A glutamate on one of the target's helices sits in the middle of this binding site, with a tryptophan and a leucine on one side and more charged residues on the other. The target is a bacterial HigA family addiction module antidote protein, and the binder is a nanobody. Every structure and binding effect here comes from computation, and none has been measured.

Target sequence: MSKSTRKWTPDYASPPGWLLEEYLEVRGYSQAELARRCGLSLKLISDIIAGKAQIEPETALQFEEVFGLSATVWENMEAIYQLQLDKEAEAKKVEPKPKGQSLSASRAS

Starting nanobody: QVQLQESGGGLVQAGGSLRLSCAASGSSVSTNVNGWYRQAPGKQREFVAISVLDATDYAGSVKGRFTISRDNAKNTVYLQMNSLEPEDTAVYYCNVLDPSGRYWGQGTQVTVSA

Structure prediction before any mutation:
Amino acid sequence: MSKSTRKWTPDYASPPGWLLEEYLEVRGYSQAELARRCGLSLKLISDIIAGKAQIEPETALQFEEVFGLSATVWENMEAIYQLQLDKEAEAKKVEPKPKGQSLSASRAS
Amino acid sequence: QVQLQESGGGLVQAGGSLRLSCAASGSSVSTNVNGWYRQAPGKQREFVAISVLDATDYAGSVKGRFTISRDNAKNTVYLQMNSLEPEDTAVYYCNVLDPSGRYWGQGTQVTVSA
Repeated sequence: MSKSTRKWTPDYASPPGWLLEEYLEVRGYSQAELARRCGLSLKLISDIIAGKAQIEPETALQFEEVFGLSATVWENMEAIYQLQLDKEAEAKKVEPKPKGQSLSASRAS
Repeated sequence: QVQLQESGGGLVQAGGSLRLSCAASGSSVSTNVNGWYRQAPGKQREFVAISVLDATDYAGSVKGRFTISRDNAKNTVYLQMNSLEPEDTAVYYCNVLDPSGRYWGQGTQVTVSA
């Protein structure tokens, strides 16, 4: 009957870097070992875990090769998380901007 | 905040089956990473099963015998354990990866007798 839950994006999506940290335990790897196996820098791995870098499609393919968990799952976790962040940012924009200011070249620096 | 309560453990004969449950509160199992781990006496905790979105993964020693699933209406994660062996004897822990952190249940004892 209710359709809202079918299309609803959850409020509590985990950062994909936390899934990466979980999978280090699943496979028994350190961050350094994962970096070596993927041919990625330790900094990138650390940044992904800290939420300072996104999992790009190329990186998701490396994680699939090393972990066996599909690149699509990694990409979907990233997409769901980014959508939640966008929704939270949009919720902070309570009002549209006033009309009559269309002449402004409003580029925030 | 997030709280996990495991149940369903017990004593079972080799070849038998058990279904473990992990009831969650303060977090939704439908969007979380949900897992099961186990620890036998004197051994390190080891991975058993994980559920991520529509994907599942298993430790090689339990693949084909154990199945992780969830019931979103009850906010509960299950581990169906079939064809149990004495080597499956351990305390089984569920865990949830939530945006606020990684949470563990208290554990439930599974004992498989020969």

Residues are numbered sequentially along each chain, without an antibody numbering scheme. The central glutamate is the target's Glu22, which the starting nanobody meets with Tyr37, Asn95 and Arg102. Its CDR2 loop covers a largely hydrophobic patch around the target's Val73, Met77 and Ile80, while CDR1 and CDR3 reach toward a loop near the target's N-terminus. Each design is built on, and compared with, the best one so far, called the reference.

## Leu97 to Trp

The first design changes Leu97 to Trp in CDR3. The leucine rests against the target's Trp18, and its backbone hydrogen bonds to Ser14.

Predicted binding is reduced, so the starting nanobody stays the reference. The tryptophan reaches the target's Pro15, Trp18, Leu19 and Met77, but the binder shifts, losing the Ser14 bond and the one from its Tyr37 to Glu22. The new contacts, including some in CDR2, apparently do not repay those losses.

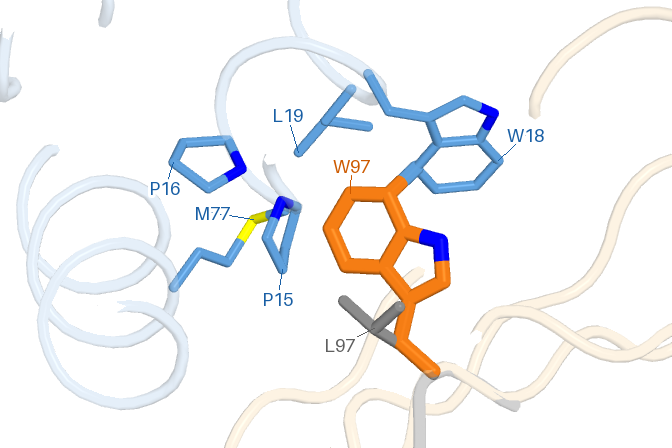
Leu97 to Trp near the target's Pro15, Trp18, Leu19 and Met77, with the old side chain in gray (overlaid on the new pose), the new one in orange and target residues in blue. Throughout, dashed lines are the polar contacts of just the one model drawn; the text follows the consensus of the predictions, so the two can differ.

## Arg102 to Gln

In CDR3, Arg102 forms salt bridges with the target's Glu22 and Glu25. This design changes Arg102 to Gln.

Predicted binding is much weaker, and the change is dropped. No reliable bound arrangement emerges. Glutamine can donate hydrogen bonds, but it is shorter and neutral, which probably makes it a poor partner for neighboring carboxylates.

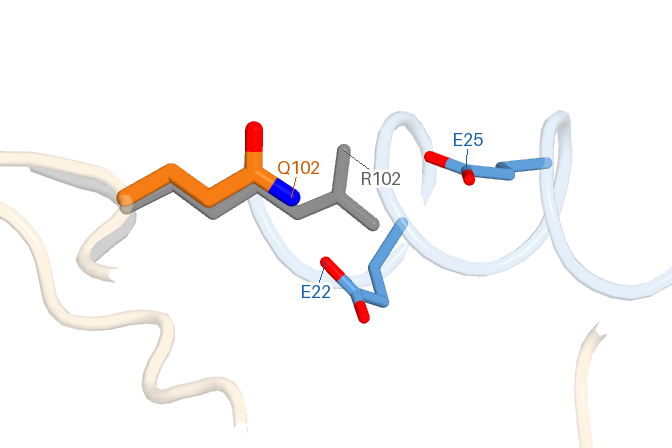
Arg102 to Gln, overlaid on the reference pose beside the target's Glu22 and Glu25.

## Leu53 to Arg

Next comes Leu53 to Arg in CDR2, where the leucine lies against the target's Asn76, Met77 and Ile80.

This is expected to hurt badly, and leucine stays. The binder can no longer be placed with confidence. A plausible reason is that a long, charged side chain is costly to press against a mostly nonpolar helix face.

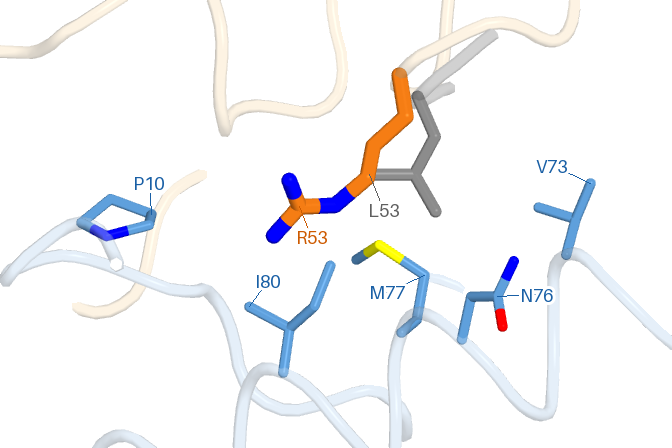
Leu53 to Arg, overlaid on the reference pose among the target's Val73, Asn76, Met77 and Ile80.

## Val33 to Ile and Leu97 to Phe

This design pairs Val33 to Ile in CDR1 with Leu97 to Phe. The valine touches the target's Leu19, and the leucine contacts Trp18 and Ser14.

Together they weaken predicted binding, and the pair is set aside. In a shifted pose, Ile33 meets the target's Met77, and Phe97 lies against Ser14 and Trp18 without the backbone hydrogen bond. The binder's Asn95 also loses its bond to Glu22. Those lost bonds may explain the result, but neither change can be blamed individually.

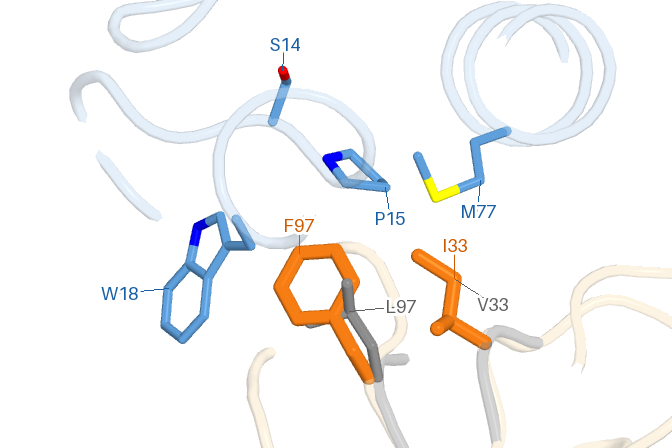
Val33 to Ile and Leu97 to Phe near the target's Ser14, Pro15, Trp18 and Met77, with the old binder overlaid on the new pose.

## Leu97 to Val

Changing Leu97 to Val puts a smaller hydrophobic residue where leucine meets the target's Trp18 and Ser14.

Predicted binding falls sharply, so the reference holds. There is no dependable model of this complex. Valine may be too short to reach Trp18, and its branching close to the backbone may not suit the loop.

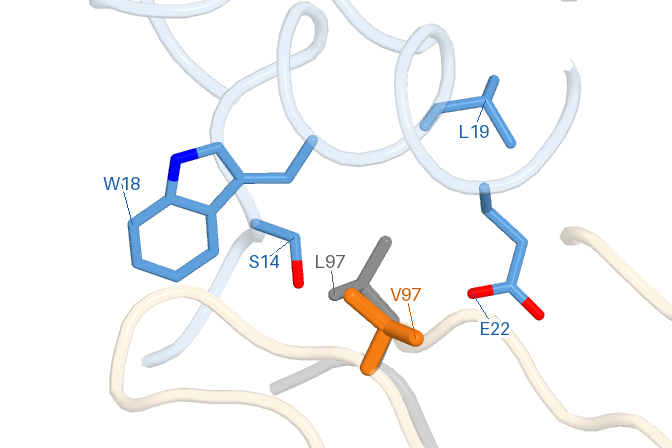
Leu97 to Val, overlaid on the reference pose near the target's Ser14, Trp18, Leu19 and Glu22.

## Leu53 to Val

The same substitution in CDR2, Leu53 to Val, shortens the side chain that covers the target's Asn76, Met77 and Ile80.

The design is discarded, with far weaker predicted binding and an uncertain position on the target. Being hydrophobic seems not to be enough here: the patch probably needs leucine's reach and shape too.

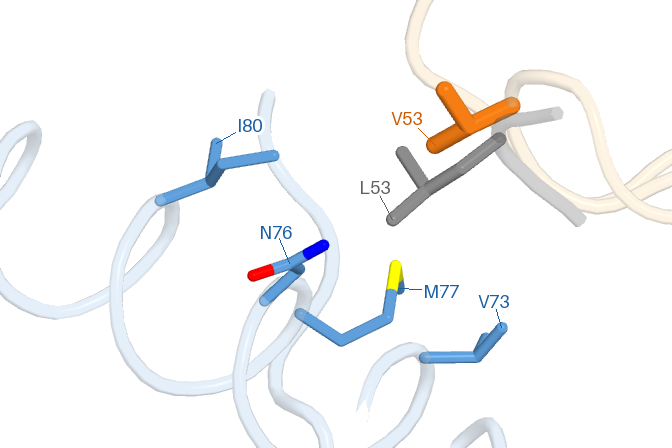
Leu53 to Val, overlaid on the reference pose by the target's Val73, Asn76, Met77 and Ile80.

## Val52 to Ile and Gly101 to Pro

Here Val52 to Ile in CDR2 comes with Gly101 to Pro in CDR3. The valine nestles among the target's Leu19, Val73 and Met77, while the glycine only grazes Trp18.

Predicted binding is greatly reduced, and neither change is kept. The modelling does not settle on a complex. Isoleucine could crowd a snug hollow, or proline could restrict a backbone that needs glycine's freedom; this design cannot separate the two.

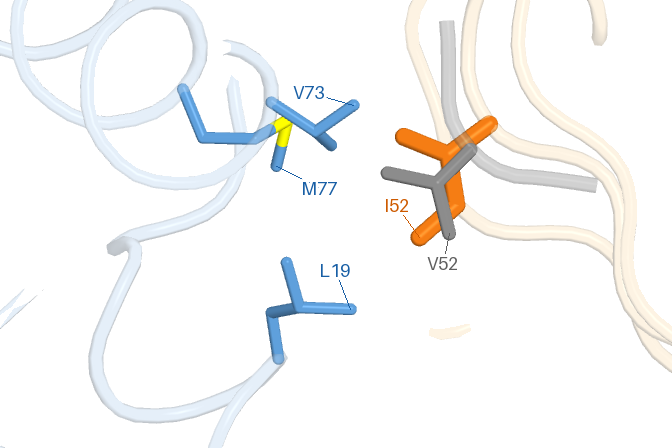
Val52 to Ile, overlaid on the reference pose among the target's Leu19, Val73 and Met77.

## Leu53 to Glu

Leu53 to Glu brings a negative charge to the leucine's spot against the target's Asn76, Met77 and Ile80.

The expected harm is large, and the reference is unchanged. Again, no trustworthy pose is found. Taken with arginine and valine, the result suggests that this position wants a nonpolar side chain of about leucine's size.

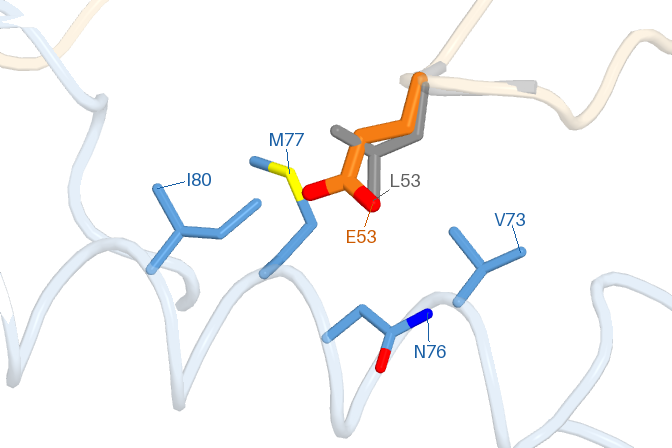
Leu53 to Glu, overlaid on the reference pose next to the target's Val73, Asn76, Met77 and Ile80.

## Ala55 to Leu

The binder's Ala55, in CDR2, makes only glancing contact with the target's Leu69 and Val73. This design changes Ala55 to Leu.

Predicted binding drops steeply, so alanine remains. With no credible complex to inspect, the cause is unclear. There may be less room than the light contact suggests, or leucine may disturb the CDR2 turn.

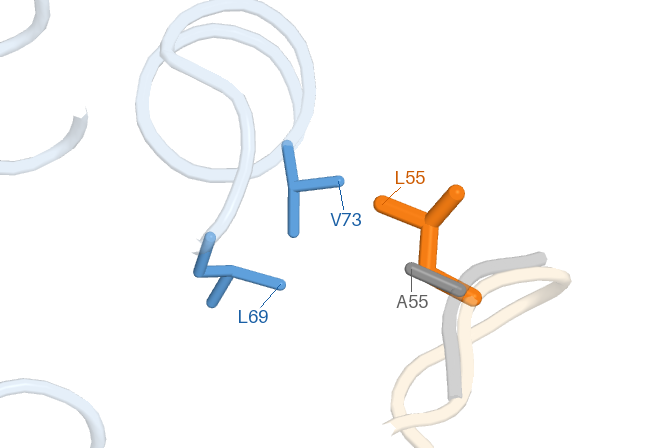
Ala55 to Leu, overlaid on the reference pose near the target's Leu69 and Val73.

## Arg102 to Tyr

Arg102 to Tyr offers an aromatic ring and a hydroxyl in place of the salt bridges to the target's Glu22 and Glu25.

This is expected to hurt severely and is not carried forward. The binder's placement becomes unreliable. Tyrosine and glutamine differ in shape but are both neutral, which points to arginine's positive charge as the likely missing ingredient.

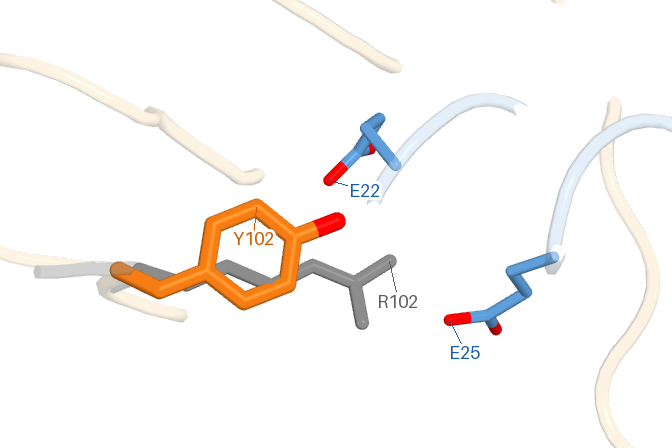
Arg102 to Tyr, overlaid on the reference pose facing the target's Glu22 and Glu25.

## Asp57 to Leu

At the end of CDR2, Asp57 hydrogen bonds to the target's Tyr23 and forms a salt bridge with Arg27. The change is Asp57 to Leu.

Predicted binding is far weaker, and aspartate is retained. No convincing bound structure results. Leucine is roughly similar in shape but can make neither interaction, probably leaving those polar target groups without a partner.

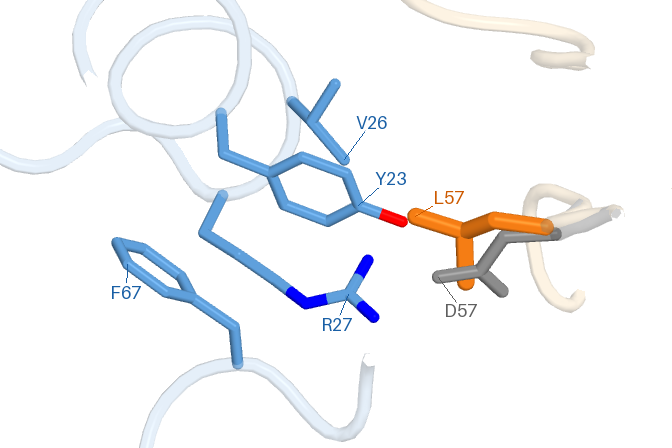
Asp57 to Leu, overlaid on the reference pose near the target's Tyr23, Val26 and Arg27.

## Pro99 to Leu

Pro99 to Leu alters a CDR3 residue that sits against the ring of the target's Tyr12.

Predicted binding is reduced, and the reference stands. The leucine ends up on a different part of the target, against Tyr81, Gln84 and Leu85. As the binder shifts, its Phe47, Ile50 and Val52 also trade or lose partners. Proline's rigidity may help hold CDR3 next to Tyr12.

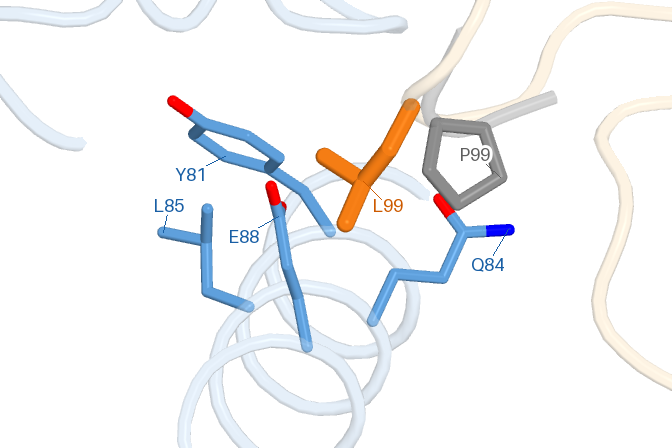
Pro99 to Leu near the target's Tyr81, Gln84 and Leu85, with the old binder overlaid on the new pose.

## Leu97 to Lys

Leu97 to Lys places a flexible, positively charged side chain at the contact with the target's Trp18 and Ser14.

The result is weaker predicted binding, so lysine is not adopted. It still lies against Trp18 but makes no salt bridge with the nearby glutamates, and the Ser14 bond is gone. The pose moves, taking the binder's Val52 off Val73. The charge seems to earn nothing in return.

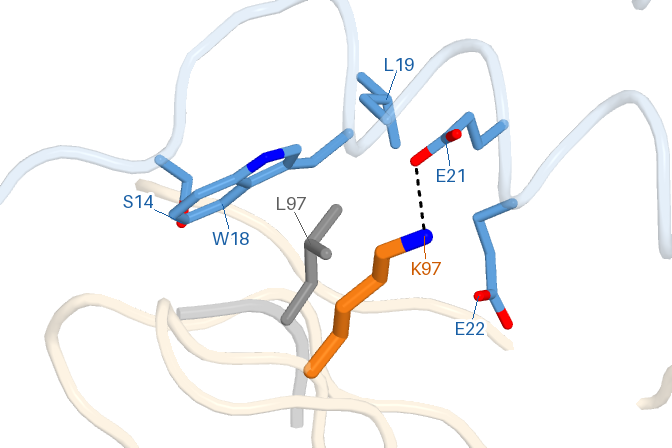
Leu97 to Lys beside the target's Ser14, Trp18, Glu21 and Glu22.

## Asp98 to His

One position along CDR3, Asp98 just brushes the target's Ser14 and Trp18. This design changes Asp98 to His.

Predicted binding is improved, and this becomes the reference. The histidine settles against the target's Tyr12. Elsewhere, the binder's Val52 picks up Leu69 and its Asn72 reaches Trp8. A ring probably suits the tyrosine better than a carboxylate does, and removing a negative charge near an acidic helix may also help.

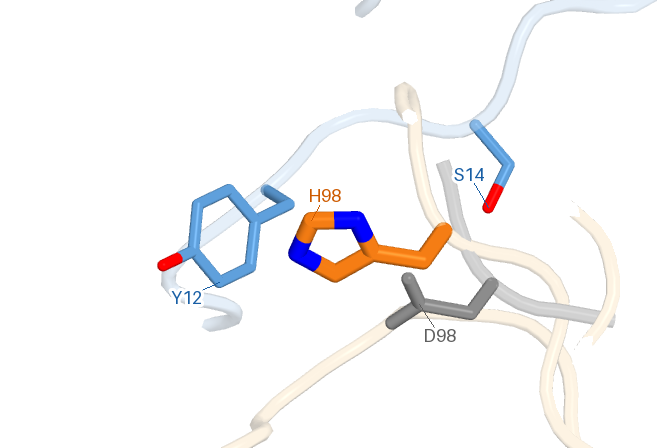
Asp98 to His next to the target's Tyr12 and Ser14.

## Leu97 to Trp beside His98

With His98 in place, the next change is Leu97 to Trp. In this reference, the leucine touches the target's Trp18 and Glu22 and has its backbone bond to Ser14.

This time the change is expected to help, and the design takes over as the reference. Trp97 lies against the target's Trp18 and Glu21, hydrogen bonds to Glu22, and makes a backbone bond to Tyr12. The binder's Asn72 lets go of Trp8, but the overall pose holds.

Tryptophan offers both a broad nonpolar face and a hydrogen bond donor, a good match for this spot. Because the same change lowered predicted binding beside Asp98, its value depends on its neighbor, perhaps because His98 sets the loop so that the ring can face Glu22.

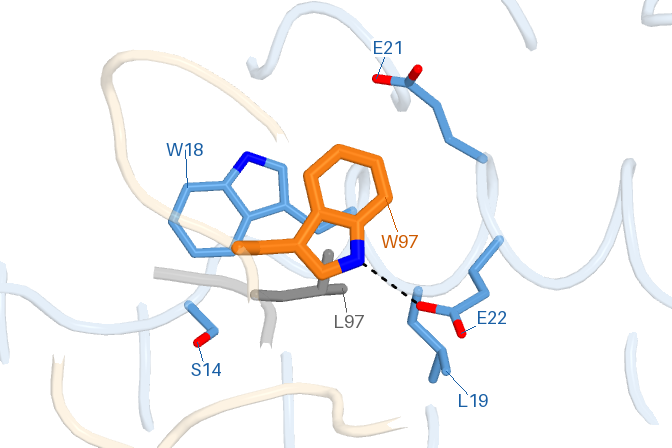
Leu97 to Trp among the target's Ser14, Trp18, Glu21 and Glu22.

## Asn32 to Tyr

In the current reference, Asn32 of CDR1 hydrogen bonds to the target's Tyr12. This design changes Asn32 to Tyr.

Predicted binding is much reduced, so asparagine stays. The tyrosine touches the target's Pro10 and Ile80, and the bond to Tyr12 disappears. Since CDR3 also leans on Tyr12, the small polar side chain may be helping to position a shared anchor.

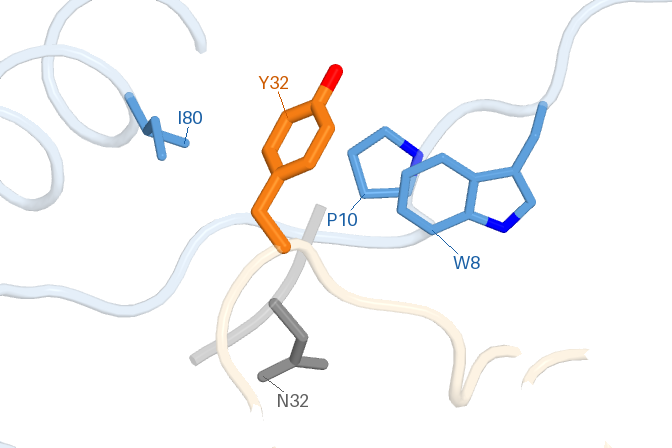
Asn32 to Tyr near the target's Trp8, Pro10 and Ile80, with the old binder overlaid on the new pose.

## Thr31 to Asn and Val33 to Ile

This design combines Thr31 to Asn with Val33 to Ile, both in CDR1. The threonine has a backbone hydrogen bond with the target's Ser14, and the valine touches Leu19.

Predicted binding is stronger, and both changes enter the reference. Asn31 only skims Ser14, while Ile33 contacts Ser14, Trp18, Leu19 and Met77. Fuller packing by isoleucine is a plausible explanation, but neither change is tested alone, and Ile33 also appears in the earlier design with Phe97 that fared less well.

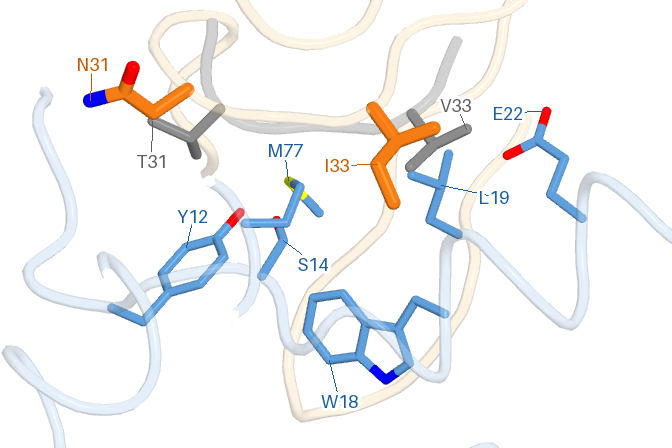
Thr31 to Asn and Val33 to Ile near the target's Ser14, Trp18, Leu19 and Met77.

## Ser28 to Thr and Asp57 to Glu

Ser28 to Thr in CDR1 is paired with Asp57 to Glu. The serine lightly touches the target's Thr9, Pro10 and Tyr12, while the aspartate engages Tyr23 and Arg27.

The pair is expected to hurt and is left out. Thr28 meets the target's Trp8, and Glu57 keeps both the hydrogen bond and the salt bridge while also resting against Tyr23. These contacts do not explain the decline, and either change could be responsible.

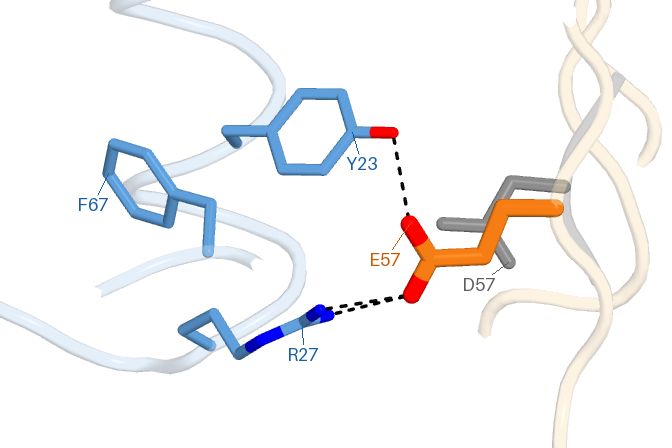
Asp57 to Glu beside the target's Tyr23 and Arg27.

## What this target wants

The best design carries Thr31 to Asn, Val33 to Ile, Leu97 to Trp and Asp98 to His. Its modelled interface is confident, and its predicted binding is much stronger than the starting nanobody's.

Final nanobody: QVQLQESGGGLVQAGGSLRLSCAASGSSVSNNINGWYRQAPGKQREFVAISVLDATDYAGSVKGRFTISRDNAKNTVYLQMNSLEPEDTAVYYCNVWHPSGRYWGQGTQVTVSA

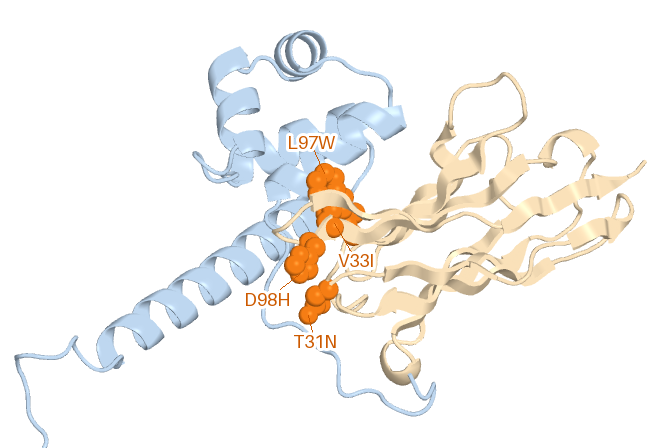
The final complex, with the target in pale blue, the binder in pale orange and the side chains that differ from the start as orange spheres.

The predictions favor complementary charges along the target's central helix. The binder's Arg102 pairs with Glu22 and Glu25, supported by Tyr37 and Arg45 in the framework, while Asp57 answers Tyr23 and Arg27. The neutral replacements tried at binder positions 102 and 57 carry large predicted costs.

Over the target's Leu19, Val73, Met77 and Ile80, the models prefer closely fitted aliphatic side chains: the binder's Ile33, Val52 and especially Leu53. They argue against charge or a shorter side chain at position 53, and against leucine's bulk at 55.

Around the target's Tyr12 and Trp18, the predictions favor the rings of the binder's Trp97, His98 and Pro99, with a small hydrogen-bonding residue at 32. Tryptophan at 97 is favored only once His98 is present. Substitutions that gain contacts by shifting the whole binder are ones to avoid, since each such design here is predicted to bind more weakly.